# Side-chain replacements in a minibinder for interleukin-27 subunit beta

How can a pair of helices cover a surface made of loops, where aromatic and aliphatic side chains lie among acidic groups and exposed backbone? This site on human interleukin-27 subunit beta posed that problem to a 71-residue minibinder. All structures and effects on binding described here were computed, not measured in a laboratory.

Target sequence: RKGPPAALTLPRVQCRASRYPIAVDCSWTLPPAPNSTSPVSFIATYRLGMAARGHSWPCLQQTPTSTSCTITDVQLFSMAPYVLNVTAVHPWGSSSSFVPFITEHIIKPDPPEGVRLSPLAERQLQVQWEPPGSWPFPEIFSLKYWIRYKRQGAARFHRVGPIEATSFILRAVRPRARYYVQVAAQDLTDYGELSDWSLPATATMSLGK

Starting binder: MTRREQLEKFRRMFQQLIIDFKAIIADDKRRIREGAPGRAYLEADDRRSERYLKIDKEFLKKAIEELDKLN

Predicted starting complex, target first:
Amino acid sequence: RKGPPAALTLPRVQCRASRYPIAVDCSWTLPPAPNSTSPVSFIATYRLGMAARGHSWPCLQQTPTSTSCTITDVQLFSMAPYVLNVTAVHPWGSSSSFVPFITEHIIKPDPPEGVRLSPLAERQLQVQWEPPGSWPFPEIFSLKYWIRYKRQGAARFHRVGPIEATSFILRAVRPRARYYVQVAAQDLTDYGELSDWSLPATATMSLGK
Amino acid sequence: MTRREQLEKFRRMFQQLIIDFKAIIADDKRRIREGAPGRAYLEADDRRSERYLKIDKEFLKKAIEELDKLN
């Protein structure tokens, strides 16, 4: 007698290439349905190309209830988009989302790591950082970086970039001021997205006057 | 897979991509010259393919440099 909820919701899917070129990672949420207590599993598959009958491959899930999956063996610079299909499976029915993407357009590196600041002179602050550890081949698939910084108490960040090195000297900082600095990474193609900003680093300019 | 094997795979992949994009660009430019329908699409495809070709050449160069370091 106790029936399932009538409404089926669609998975809301997002894909990112944060480990380019070795994988595309996708995740989703399923909005709750009223009065639903039934377990939901997911089937994630993908194909290359929008149209026609084509072979589908599994987007690798750890378990059937996982809300994420990974595409490996990525075809780079494909003229046809990938299309991911995520199907939510209920005992009484299913719902599907189809998500097209081009791998190079969904590149989003993780933030740079190990940001550190060294005052060099009265008005010069050296910023150094490491590439994101998750980026597997930085020597081939180069990243560029953006720095944002502000004096403590200021309302707005100044932004500097792009920078292809992992070090930069800020030359317009004030003596004896405290600065907050963050770094973000971006792929050189400009098709992808800027990473999130790094953990902030701070330094007080104690050199000079 | 060894680092040499990974780099050789990238080198072969980028070499093939360069060949493929050069062909696509030549075909797009020919069709535009001949007045084929869909000029806006062809021009956009040409721009994308030119940019991909440039990027693939740079990646190939870096893969070769890394392979040379192994010798």

Binder helix 1 lay against target P21, L76 and the loop from F137 to F141, while helix 2 reached target T189 and Y191. Both met target F77, M79 and I140. Each mutant was compared with the reference, the best design up to that point.

## F14V

Binder F14, in helix 1, rested against target L76 and F141. Adding F14V was predicted to make binding far weaker. No reliable bound arrangement emerged. Valine probably could not fill the space between these hydrophobic residues, and its branched side chain also suits helices poorly. The starting binder remained the reference.

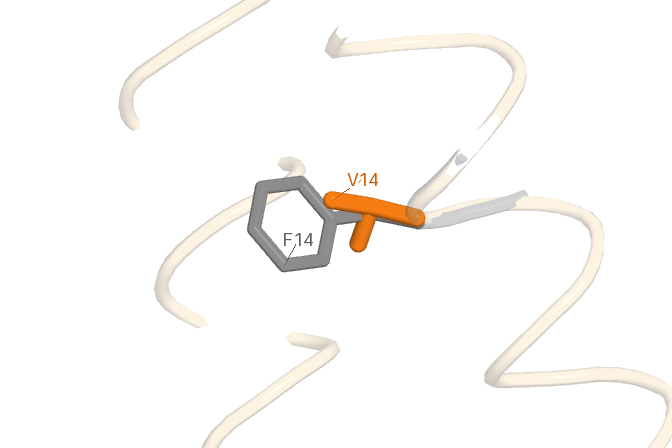
F14V with the old binder laid onto the new pose, the old side chain gray and the new one orange; target residues, otherwise blue, are too distant to be drawn. These views use one predicted model apiece and draw its polar contacts as dashes; the text follows the consensus of the predictions, so the two can differ.

## T2S, Q6W and F21L

Binder T2 had no lasting target contact, Q6 touched target F137, and F21 lay against target F77 and M79. Together, the replacements decreased predicted affinity and were dropped. W6 reached target I22 as well as F137, but L21 lost steady contact, and binder R51 let go of target T189 and Y191. These losses may have outweighed the gain, though no single replacement could be blamed.

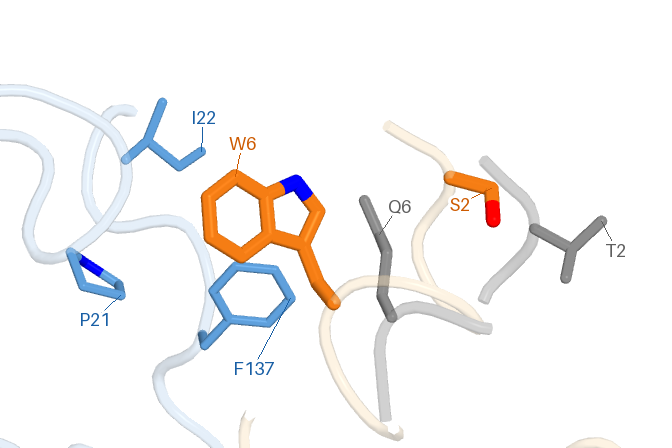
Q6W and T2S, with target P21, I22 and F137.

## D56Y, K62E and A63D

In helix 2, D56 touched target F77, K62 lay on target I140 and hydrogen-bonded to S142, and A63 grazed target I140. For binding, this combination was computed to be severely detrimental, and it was discarded. The mutant could not be placed with confidence. New carboxylates near target E139 and the nonpolar I140 were plausible causes, as was the bulk of Y56.

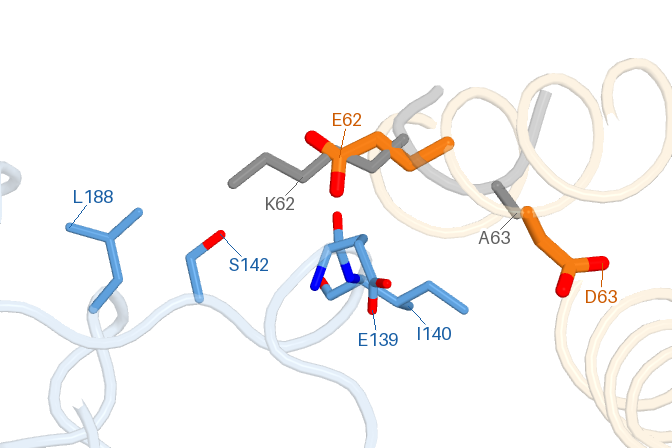
K62E and A63D, with target E139, I140, S142 and L188.

## F10I, R51H and E66Y

Binder F10 sat among target P21, F137, I140 and F141. R51 hydrogen-bonded to the target T189 backbone and touched Y191, while E66 lay against target E139. Adding these replacements was expected to leave binding about the same, so the reference stood. I10 kept only target P21 and F137, H51 grazed target Y191, and Y66 met target E139 without a like charge. Relief of repulsion, with new contacts from binder R3 and L7 to target F137, may have offset the lost packing.

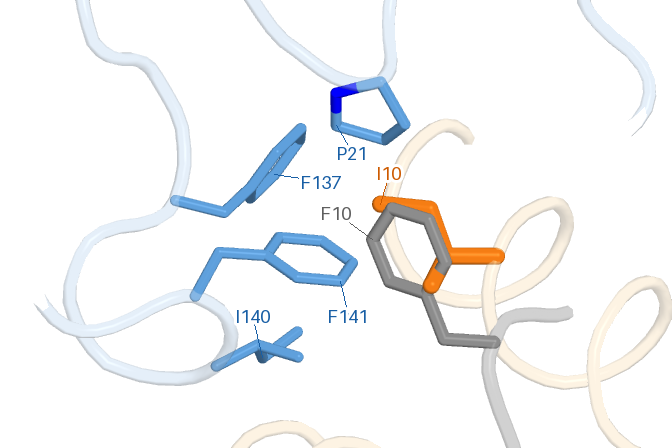
F10I, with target P21, F137, I140 and F141.

## E66Q

Binder E66 held its negative charge close to that of target E139. The E66Q change slightly increased predicted affinity, and this mutant became the reference. Q66 still lay against E139. Glutamine is about the size of glutamate but uncharged, so it probably preserved the fit while easing repulsion.

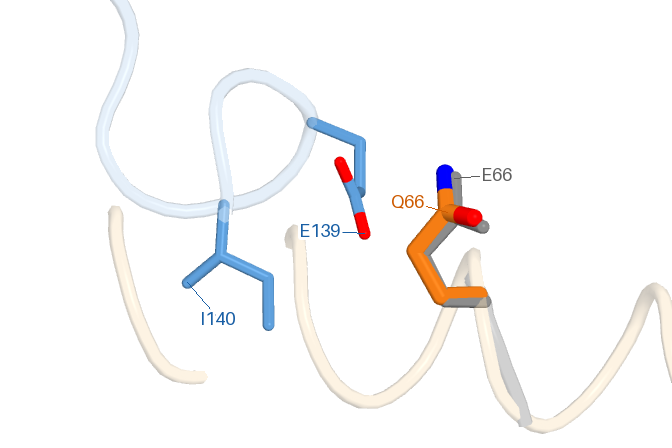
E66Q, with target E139 and I140.

## K62L

Binder K62 both touched target I140 and hydrogen-bonded to target S142. As far as modelled binding went, K62L was detrimental, and lysine stayed. Leucine retained the I140 contact but lost the hydrogen bond, and binder R48 left target M79. Lysine seemed to suit this spot because it combines a nonpolar stem with a polar tip.

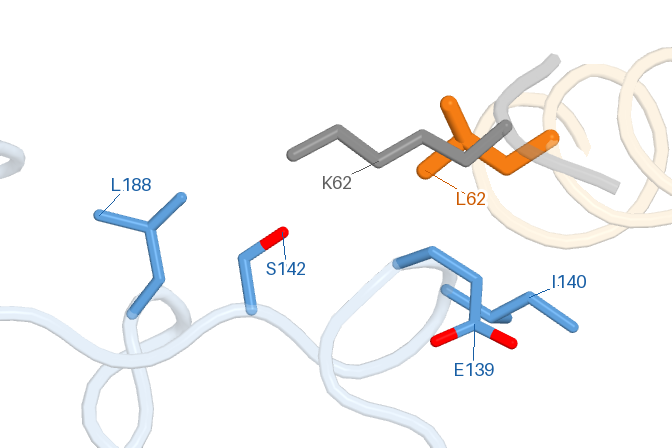
K62L, with target E139, I140, S142 and L188.

## Q6Y

Binder Q6, early in helix 1, rested on target F137. Adding Q6Y was predicted to make binding tighter, and it was carried forward. Y6 spanned target I22 and F137, and binder L7 also met F137. The ring probably covered this hydrophobic patch more fully. Tryptophan had reached the same residues, but its accompanying replacements had obscured its own effect.

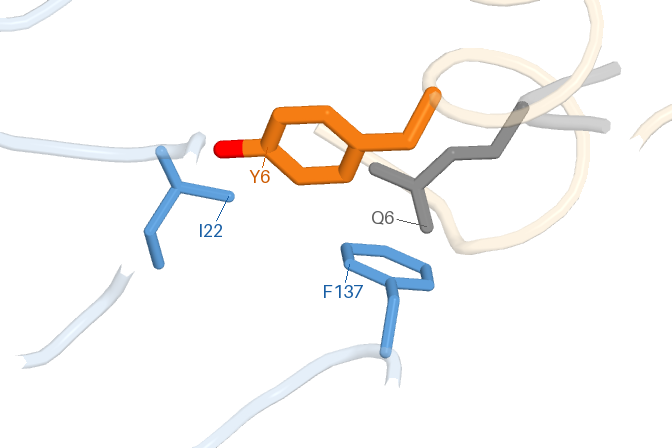
Q6Y, with target I22 and F137.

## L17N and I55F

Binder L17, in helix 1, touched target F77, while I55, in helix 2, touched target F77, T189 and Y191. The pair increased computed affinity and entered the reference. N17 hydrogen-bonded to target Q75 and the L76 backbone, F55 kept the partners of isoleucine, and binder M13 gained target Q75. Either the amide's polar bonds or the ring's broader surface could have helped, since neither was tested alone.

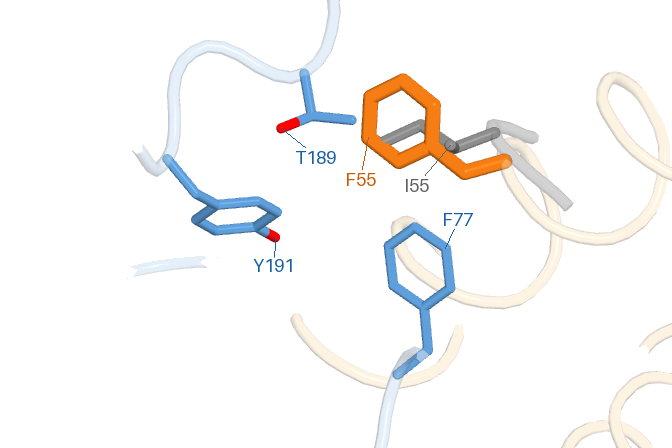
I55F, with target F77, T189 and Y191.

## D56H and F59Y

Binder D56 now only grazed target F77, while F59 nestled among target F77, I140, F141 and T189. For predicted binding, the pair was detrimental and was set aside. H56 pressed against F77, Y59 lost T189, and binder N17 lost its hydrogen bonds to the target. Added bulk, or a hydroxyl in nonpolar surroundings, may have disturbed the fit across both helices.

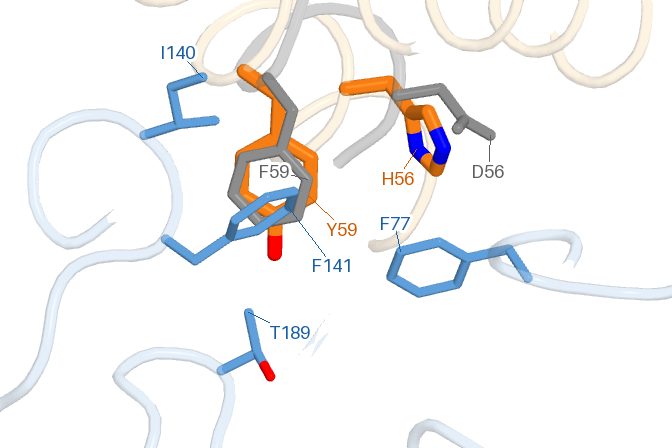
F59Y and D56H, with target F77, I140, F141 and T189.

## M13Q and A63T

Binder M13 lay along target Q75 and L76, and A63 brushed target I140. Adding both replacements was expected to make little difference to binding, and the reference was unchanged. Q13 hydrogen-bonded to the target L76 backbone, while T63 remained peripheral. Binder N17 lost its bond to target Q75, suggesting that one polar interaction had been traded for another.

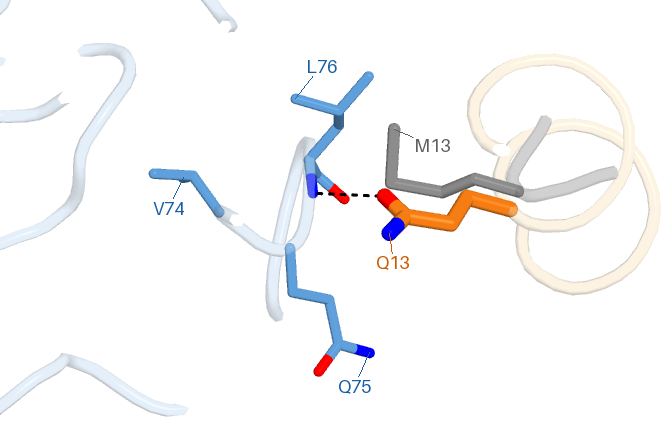
M13Q, with target V74, Q75 and L76.

## D46L, D56S and A63T

In helix 2, D46 had no persistent target partner, while D56 and A63 skimmed target F77 and I140, respectively. These changes slightly increased modelled affinity, and all three joined the reference. Their own contacts stayed much the same and did not explain the gain, although binder F14 now reached target F77. Removing a carboxylate beside that ring may have helped.

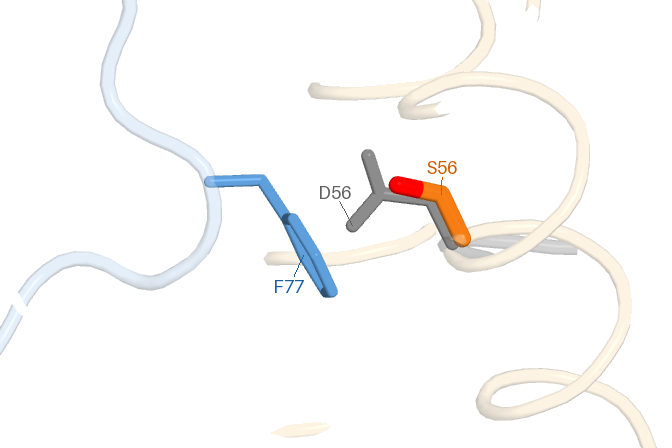
D56S, with target F77.

## R39S

Binder R39, in helix 2, made no sustained contact with the target. As far as predicted binding went, R39S was neutral and was not kept. Serine likewise found no partner, as seemed reasonable outside the interface. Elsewhere, binder R48 gained a hydrogen bond to the target backbone while R51 lost one.

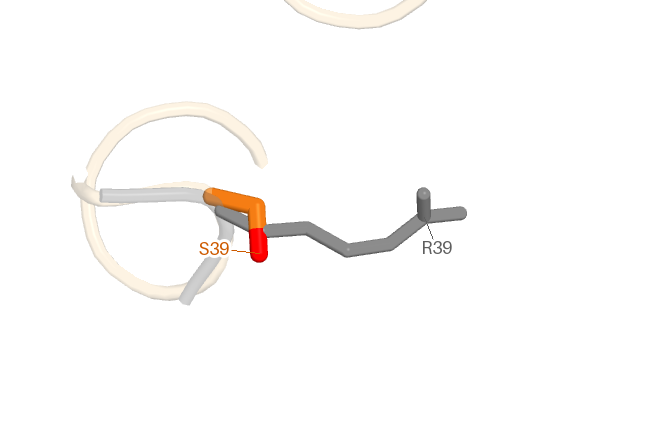
R39S, with no target residue near enough to be drawn.

## F21H, D45Q and E58L

Binder F21 covered target F77 and M79, D45 grazed M79, and E58 had no steady partner. Adding the three replacements was predicted to leave binding essentially unchanged, so none was retained. H21 hydrogen-bonded to the target F77 backbone, both H21 and Q45 touched M79, and L58 brushed target L188. Polar bonding may have compensated for reduced hydrophobic packing.

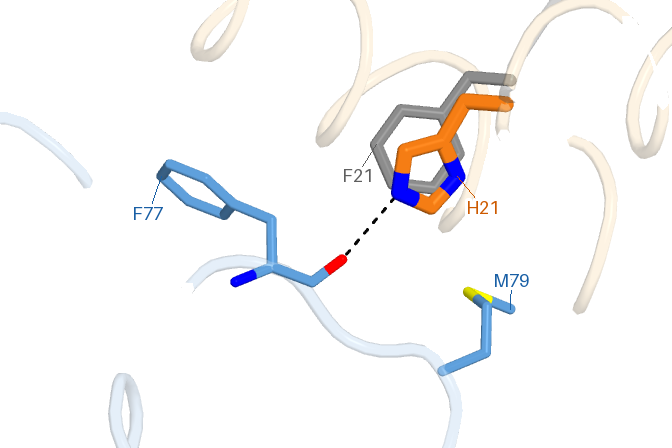
F21H, with target F77 and M79.

## L7F

Binder L7, in helix 1, leaned on target F137. The L7F change did not appreciably alter computed affinity, and leucine stayed. F7 reached both F137 and target I140, and binder T63 settled against I140. The extra contacts brought no evident benefit, perhaps because neighbouring binder residues already covered this patch.

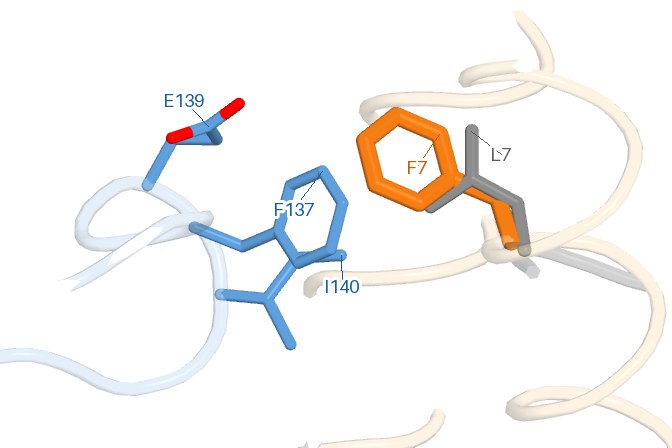
L7F, with target F137, E139 and I140.

## A40D

Binder A40, in helix 2, lacked a regular target contact. For binding, A40D was modelled as neutral, and the reference stood. Aspartate also stayed clear of the target, probably leaving its charge in solvent. New contacts from binder I24 and R48 to target M79 made no apparent difference.

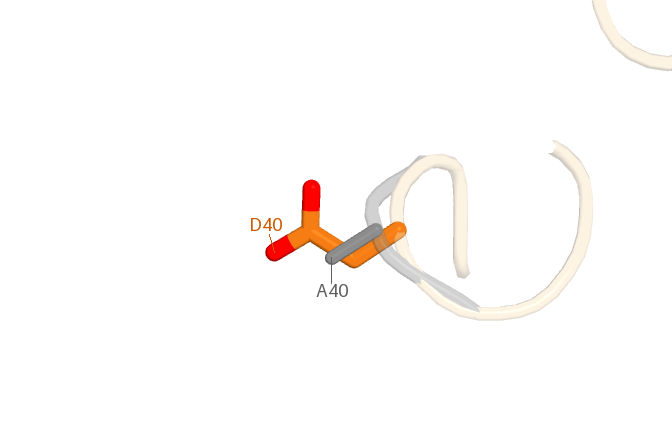
A40D, with no target residue close enough to show.

## F21L and F55L

Binder F21 touched target F77 and M79, and F55 touched target F77, T189 and Y191. Adding both leucines was expected to make binding no different, and they were not adopted. L21 kept only M79, which binder I24 and S49 also reached, while L55 kept all its partners. Neither ring appeared essential here, which cautioned against blaming F21L alone for the earlier decline alongside T2S and Q6W.

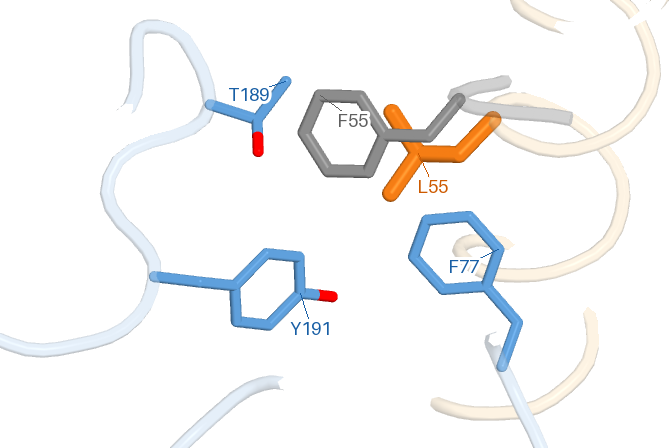
F55L, with target F77, T189 and Y191.

## D27E

Binder D27, in helix 1, had no stable contact with the target. The D27E change left predicted affinity about the same and was not kept. Glutamate found no partner either, although binder F59 gained target L188. Lengthening an acidic side chain outside the interface probably mattered little.

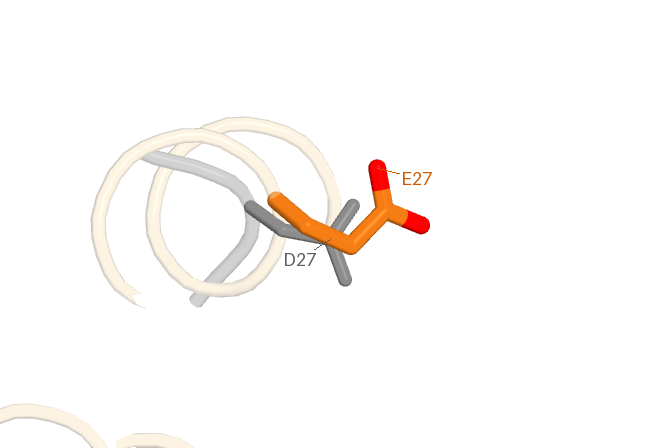
D27E, with no target residue within drawing distance.

## The resulting design

The best design was the reference established by D46L, D56S and A63T, which also carried Q6Y, L17N, I55F and E66Q. Its predicted binding was far better than that of the starting binder, and its interface was modelled with confidence.

Final binder: MTRREYLEKFRRMFQQNIIDFKAIIADDKRRIREGAPGRAYLEADLRRSERYLKFSKEFLKKTIEQLDKLN

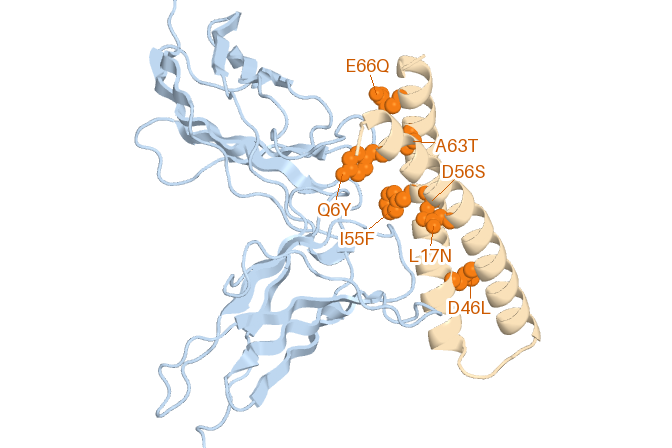
The whole final complex, with the target pale blue, the binder pale orange and side chains that differ from the start as orange spheres.

## What this target wanted from a binder

The predictions favored a hydrophobic centre, with binder F14 and F59 against target L76, F77, I140 and F141. Binder Y6 extended this cover over target I22 and F137, beside F10. Binder F21, Y52 and F55 covered the region around target F77, M79 and Y191, although positions 10, 21 and 55 accepted aliphatic side chains in some combinations.

Around that centre, the predictions favored matched polar groups: lysine at binder position 62 for target S142 and, slightly, uncharged glutamine at 66 beside target E139. Asparagine at 17, facing target Q75 and the L76 backbone, was favored together with F55. A small serine at 56 was likewise supported only in combination.

The clearest things to avoid, by these predictions, were shrinking binder F14 to valine and giving up the polar tip of K62. Combinations containing rings at 56, tyrosine at 59 or acids at 62 and 63 also fared poorly, while single replacements outside the interface changed little.